# Editing a nanobody against a Xanthobacter cupin protein

A lysine in the company of tryptophans and tyrosines marks the site examined here, a surface formed largely by β-strands. The target is an (S)-ureidoglycine aminohydrolase cupin domain-containing protein from Xanthobacter, and the binder is a 125-residue nanobody. All structures and changes in binding described here are computed predictions, not measurements.

Target sequence: MMPMRHRIREAAMTVRSIRFDPRPAVEAASSTTVHEWYQDRTGAFSAGFWASHPCEIAVTYEEDEFCVLIEGTVELTDASGHTETYEAGASFLIPSGFTGTWKSVTAVRKFYVVHLPKAPAAQTSTG

Starting nanobody: DVQLVESGGGLVQPGGSLRLSCAASGRTFSRDDMGWFRQAPGKAREFVVAISWSGVIVDAVSLEGRFTISRDNAKNTVYLQINSLRPEDTAVYYCASNVSSGGMTSHQLLALDYWGQGTLVTVSS

This is the structural model for those sequences.
């Protein structure tokens, strides 16, 4: 079963608020599901839902990601070996530059907001 | 439409190495996130490793770094190097992809849209 990604687009005539459904279905055969309700035109800002079965992955973040867990338990371990445990209802942020592991201890469902920060000063246009 | 074709599977002995290839057609890969998954008989599909269009790599901790992904955008091909093969690595290996939406983190690399037919790797003495 293939993971599914959804995008919601409105007609360009009116800028309108967007309702997010907080409980998108997680398909039984999928390892993960992404339901992205909004992405801006540049791709630097997006928001939606992510869900997974239990897993443990090594991660490196180029973006800031704000998370609100809807279901499940997550262990985040940083480069020093320090582990934070988050449970349903928790809010946390994974800042750009984070390197470590994400462990979905149980099946997990979360709201996410992603922001790609501006390039570091080393990428200035003045060269 | 994107078509993904895996190759390089086969029978290998424990401790050996194997390199799988995934060739894409239908468009240029340079904007795609790519990944490898596997499914052993009677088990659920398991994430192995993925690489974003920008080169960020995410891998499954349980595989202890034995699986290395690389990409060659000029050949529209992604590779999986498997070292120190063990009997539990026996599985059908699938290549997968989607067009990157930008700004995606490692979690979202686990949600790929297009899948190949798979190639069988068998590890036995």
């Amino acid at each position: 079963m293939m993971p599914m990604r959804h995008r919601i687009r409105e007609a360009a005539m009116t800028v309108r608020s967007i309702r997010f459904d907080p409980r998108p279905a997680v398909e039984a055969a999928s390892s993960t599901t992404v339901h992205e309700w909004y992405q801006d035109r540049t791709g630097a800002f997006s928001a939606g839902f992510w869900a997974s079965h239990p897993c443990e992955i090594a991660v490196t973040y180029e973006e800031d990601e704000f998370c609100v867990l809807i279901e499940g338990t997550v262990e985040l371990t940083d480069a020093s070996g320090h582990t934070e445990t988050y449970e349903a209802g928790a809010s946390f942020l994974i800042p750009s530059g984070f390197t470590g592991t994400w462990k979905s201890v149980t099946a997990v469902r979360k709201f996410y907001v992603v922001h790609l920060p501006k390039a570091p000063a080393a990428q200035t246009s003045t060269g | 439409d994107v078509q993904l074709v895996e190759s390089g599977g086969g029978l290998v002995q424990p401790g050996g190495s194997l390199r799988l290839s995934c060739a894409a057609s239908g468009r240029t890969f340079s904007r795609d996130d790519m990944g490898w998954f596997r499914q052993a008989p009677g088990k659920a599909r398991e994430f192995v490793v993925a690489i974003s269009w920008s080169g960020v790599i995410v891998d499954a901790v349980s595989l202890e770094g034995r699986f290395t992904i690389s990409r060659d955008n000029a050949k529209n091909t992604v590779y999986l190097q498997i070292n120190s093969l063990r009997p539990e690595d026996t599985a059908v290996y699938y290549c997968a992809s989607n067009v990157s939406s930008g700004g995606m983190t490692s979690h979202q690399l686990l949600a790929l849209d297009y899948w190949g037919q798979g190639t069988l790797v068998t590890v036995s003495s």

Numbering runs sequentially along each chain, without an antibody scheme. In the starting model, the binder's CDR3 residue H107 hydrogen-bonds to that lysine, target K110, and to target Y61. Binder D59 and V61 pair their backbones with target A58 and E56.

## Design 1: T105S and S106P

With these CDR3 edits, predicted binding improves over the starting design. Binder T105 rests against target Y61 and E63, whereas the smaller S105 hydrogen-bonds to target E65. Binder P106 keeps the serine's contact with target V59 and adds Y61.

Proline offers a nonpolar ring and restricts the backbone, which may suit this patch, but neither edit is tested alone. Both are carried forward.

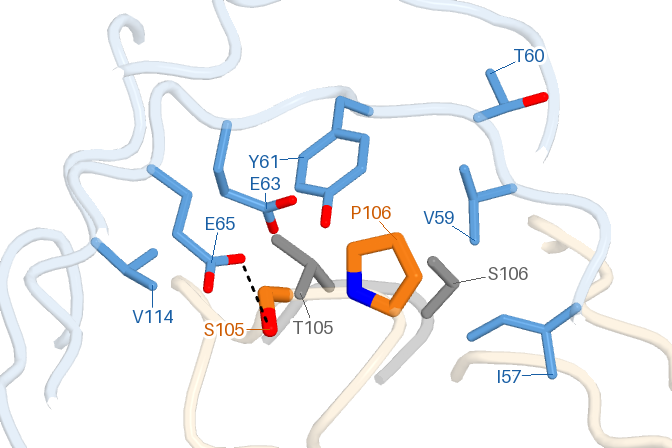
T105S and S106P, with old side chains gray, new ones orange, and target residues including V59, Y61, E63 and E65 blue. Here and below, any dashes link polar atoms that lie close in one sampled model; only those that persist from model to model count as bonds in the text.

## Design 2: H107F

The H107F variant's modelled grip on the target is far looser than the running best's. Phenylalanine still lies against target W50 and W102, but the side-chain hydrogen bonds to Y61 and K110 disappear, as does a backbone bond to W50. Its nonpolar ring probably leaves the tyrosine hydroxyl and lysine amine poorly satisfied. The edit is dropped.

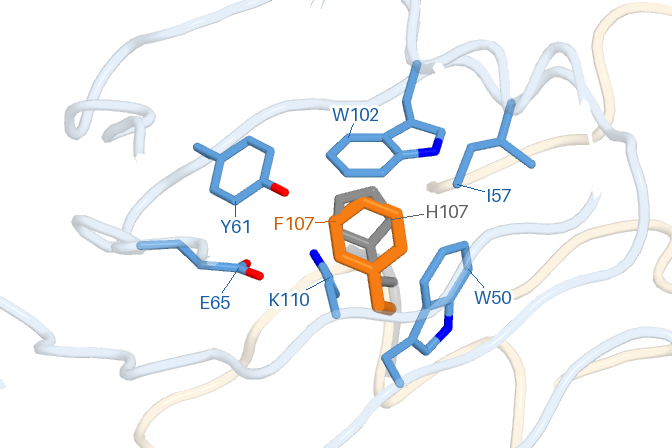
H107F among target W50, Y61, W102 and K110.

## Design 3: L110F

With L110F in place, predicted binding falls sharply. This CDR3 leucine sits against target T32 and I57, and phenylalanine also reaches W50. Elsewhere, however, binder G103 and Q108 lose their hydrogen bonds to target G43 and Y112. The larger ring may fit only by shifting the loop, and the running best keeps leucine.

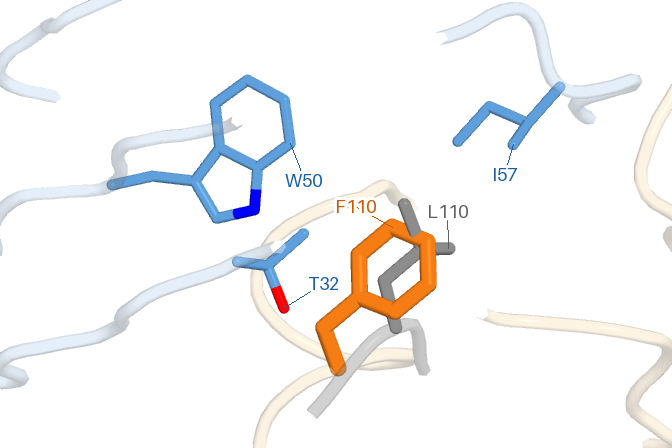
L110F beside target T32, W50 and I57.

## Design 4: S101N and L110F

If S101N and L110F are engineered into this binder, the target is expected to find it a much looser partner. In CDR3, N101 trades the serine's hydrogen bond to target Q39 for contact with G43. Binder F110 again reaches target W50, and binder V58 again loses target I57.

Since L110F alone produces a large loss, little can be concluded about asparagine except that it brings no rescue. Neither edit is kept.

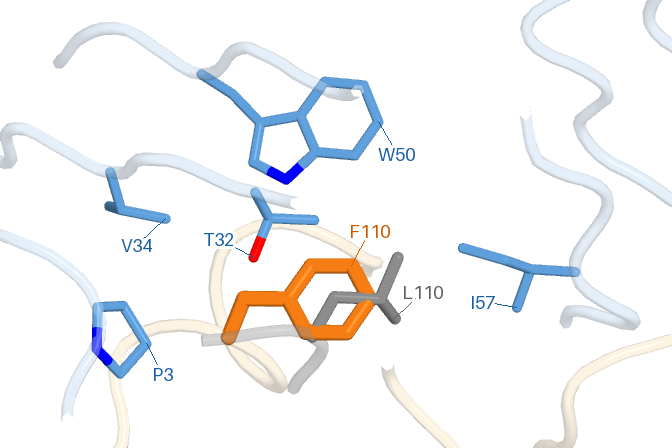
L110F with target T32, V34, W50 and I57.

## Design 5: V56A and M104P

With V56A and M104P, computed binding deteriorates greatly versus the running best. Shortening V56 in CDR2 removes its contacts with target T60 and E62. In CDR3, M104 has a backbone hydrogen bond to target E63, while P104 only grazes E62 and E63. Neighbouring binder G103 also loses its bond to target G43.

Proline lacks a backbone NH and may distort the loop, though the lost valine contacts could matter as much. Both edits are discarded.

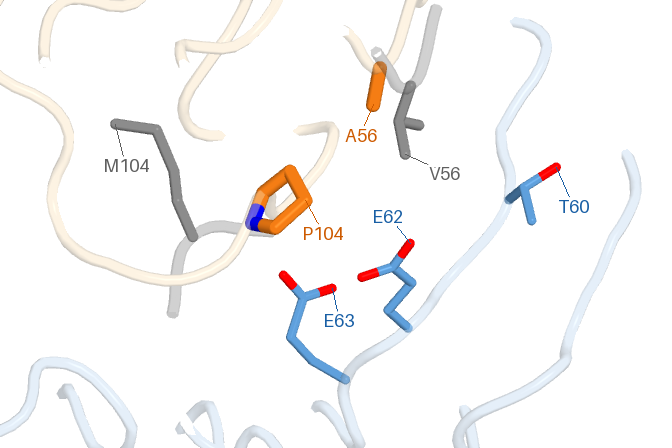
V56A and M104P near target T60, E62 and E63.

## Design 6: S105Y and H107I

This variant's predicted grip is far looser than before. In the running best, S105 hydrogen-bonds to target E65, and H107 to target Y61 and K110. The variant cannot be placed reliably, so its contacts are unknown. Isoleucine has no polar side-chain group and tyrosine needs much more room than serine, so either could be responsible. Neither is retained.

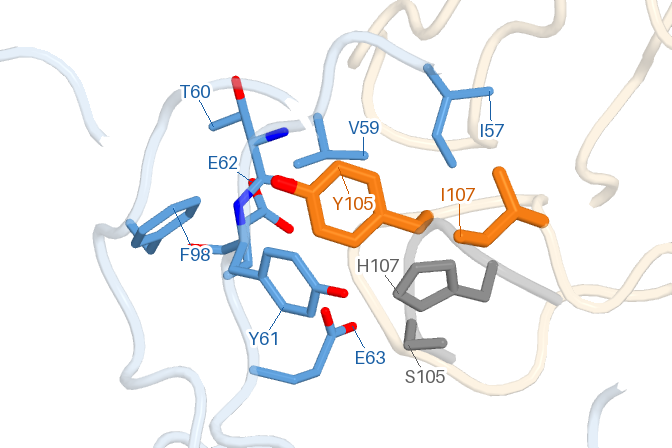
S105Y and H107I laid onto the earlier design's pose, near target I57, V59, Y61 and E63.

## Design 7: P106Y

With P106Y in place, modelled binding falls steeply. Proline nestles against target V59 and Y61, but the tyrosine variant has no dependable binding geometry. Both serine and proline are accommodated here, which suggests that bulk is the difficulty, perhaps compounded by lost rigidity. Proline stays.

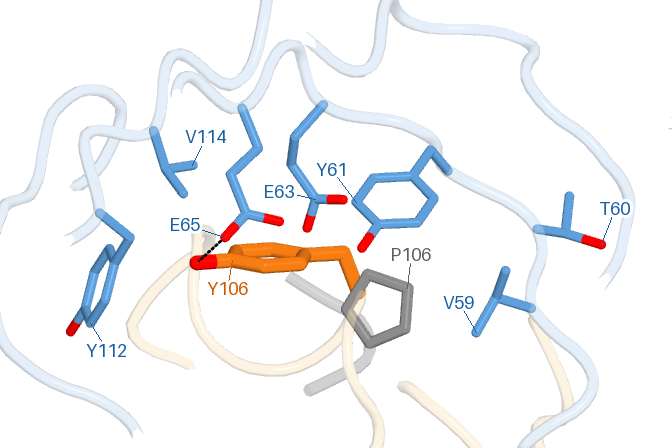
P106Y beside target V59, Y61, E63 and E65.

## Design 8: W53F

Given W53F, the target is predicted to find the binder an essentially unchanged partner. Neither aromatic side chain at this CDR2 position makes lasting contact with the target, which probably explains the indifference. The edit is not adopted.

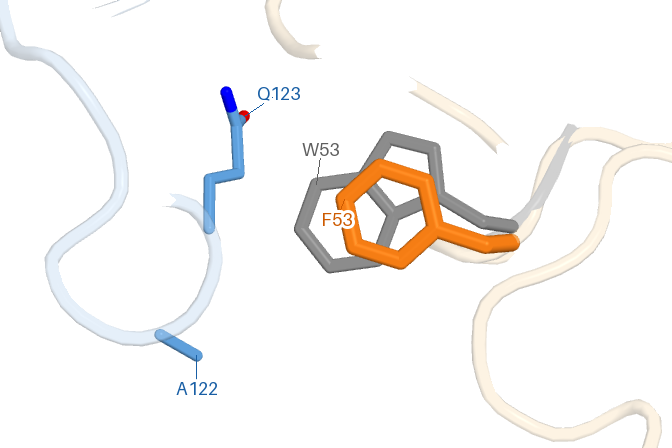
W53F with target A122 and Q123.

## Design 9: G103V

With G103V, predicted binding improves over the running best. The CDR3 glycine offers only a backbone hydrogen bond to target G43. Valine preserves it, adds backbone bonds to target Q39 and S46, and settles against G43, A44, F45, E63, V114 and L116.

A compact, branched side chain appears to fill a partly hydrophobic space that glycine leaves empty, outweighing the loss of binder M104's bond to target E63. The edit joins the running best.

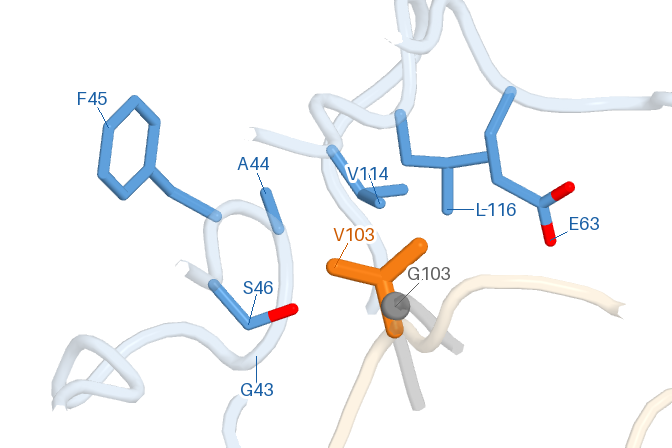
G103V among target G43, A44, F45, V114 and L116.

## Design 10: R31F and L110V

The computed grip of this variant is much looser than the running best's. Beforehand, R31 in CDR1 has no persistent target contact, while binder L110 lies against target T32 and I57. Afterwards, no trustworthy placement emerges. Valine may be too short to replace leucine, but an effect of R31F cannot be excluded. Both edits are dropped.

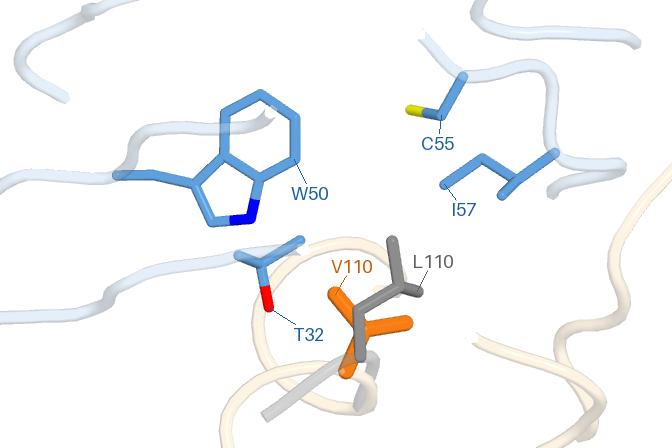
L110V near target T32, W50 and I57.

## Design 11: S101T and H107Q

With S101T and H107Q in place, predicted binding rises. Binder position 101 only brushes target E36, Q39 and G43, with threonine also skimming R7. Binder Q107 keeps histidine's hydrogen bonds to target Y61 and K110 and its contacts with W50, I57 and W102. The backbone bond to W50 goes, as does binder S105's bond to target E65.

Glutamine's amide plausibly supplies the polarity that phenylalanine lacks. The contacts do not explain the gain itself, however, and neither edit can take sole credit. Both are carried forward.

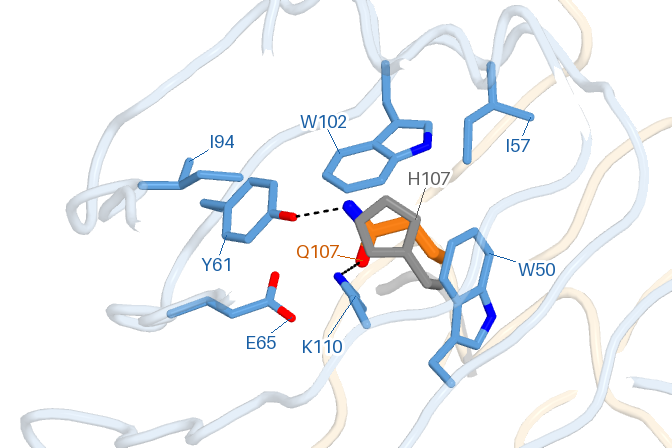
H107Q among target W50, Y61, W102 and K110.

## Design 12: N98E and Q108H

If these CDR3 edits are introduced, the target is expected to find the binder much the same partner. E98 keeps the asparagine's contact with target R5 and forms a salt bridge with R7. Binder H108 retains target V34 and Y112, adding W50 and a backbone bond to R5. The cost of stripping water from polar groups may cancel these additions. The running best stands.

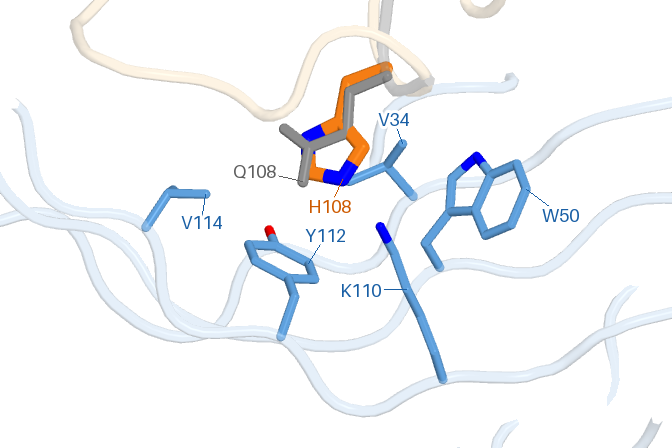
Q108H beside target V34, W50 and Y112.

## Design 13: S54F and P106E

With S54F and P106E, modelled binding deteriorates severely versus the running best. Originally, S54 in CDR2 only grazes target E62, and binder P106 rests on target V59 and Y61. The variant's placement is uncertain. A long, charged glutamate seems ill suited to proline's niche, although the bulky F54 may also contribute. Neither edit is kept.

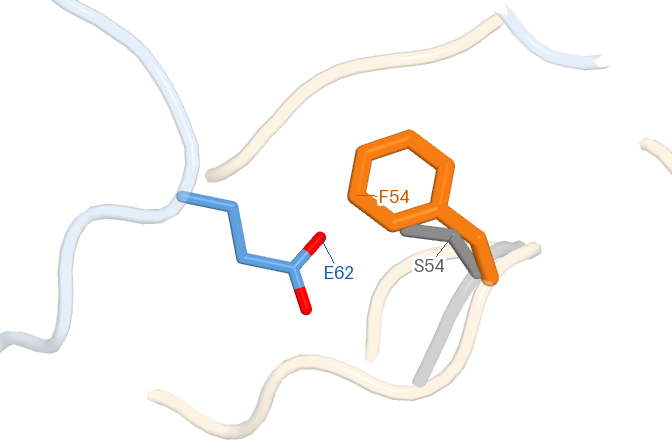
S54F laid onto the earlier design's pose, near target E62.

## Design 14: D113T

The D113T variant's predicted grip is about as tight as before. In CDR3, D113 touches target M4 and hydrogen-bonds to the backbone of M4 and R5, whereas threonine makes no stable contact. Those bonds may be worth little because they involve a potentially mobile chain end. Aspartate remains.

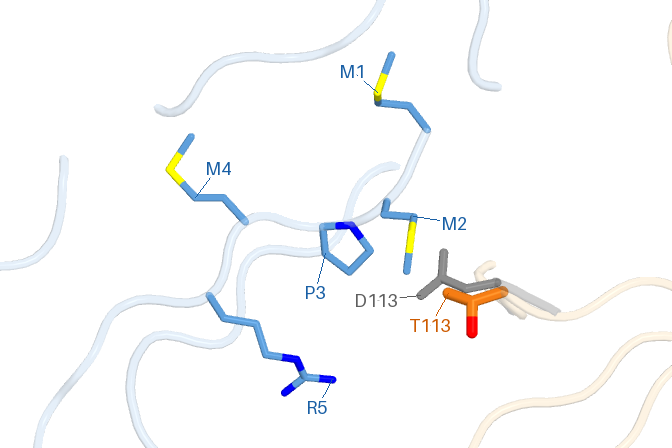
D113T beside target M1 through R5.

## Design 15: N98D and M104K

With N98D and M104K in place, computed binding stays roughly level. Both original CDR3 residues lean on target R5. D98 now forms a salt bridge with that arginine, while K104 brings a positive charge close to it. Attraction and repulsion may offset each other, or both may be weak. Neither edit is adopted.

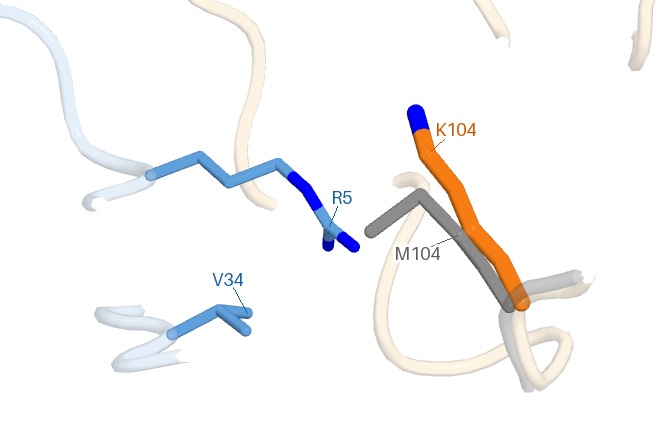
M104K with target R5 and V34.

## The resulting nanobody

Design 11 is the best overall, carrying S101T, G103V, T105S, S106P and H107Q, all in CDR3. It is predicted to bind far better than the starting nanobody, and its interface is modelled with confidence.

Final sequence: DVQLVESGGGLVQPGGSLRLSCAASGRTFSRDDMGWFRQAPGKAREFVVAISWSGVIVDAVSLEGRFTISRDNAKNTVYLQINSLRPEDTAVYYCASNVSTGVMSPQQLLALDYWGQGTLVTVSS

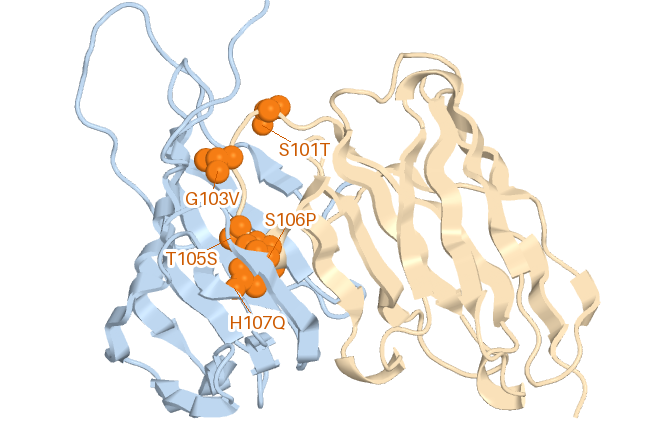
The final complex, with the target pale blue, the binder pale orange, and side chains that differ from the start as orange spheres.

## What this target wants from a binder

The predictions favor a closely fitted CDR3. At binder position 103 they favor valine over glycine, reaching target F45, V114 and L116; this is the only gain traced to a single edit. Position 107 suits glutamine or histidine, which can lie against target W50 and W102 while hydrogen-bonding to Y61 and K110. Compact residues suit 105 and 106, with serine and proline favored as a pair, and leucine suits 110, against target I57.

Outside CDR3, binder F47, V58 and V61 also meet target I57, and D59 and V61 pair with the backbone of that strand, though these positions go untested. The edits tried at binder 53, 98, 108 and 113 bring no net predicted benefit, even where salt bridges appear.

The predictions argue against phenylalanine at binder 107 or 110 and tyrosine at 106. More tentatively, because they are tested only in pairs, V56A, M104P, S105Y, P106E, H107I and L110V are also best avoided.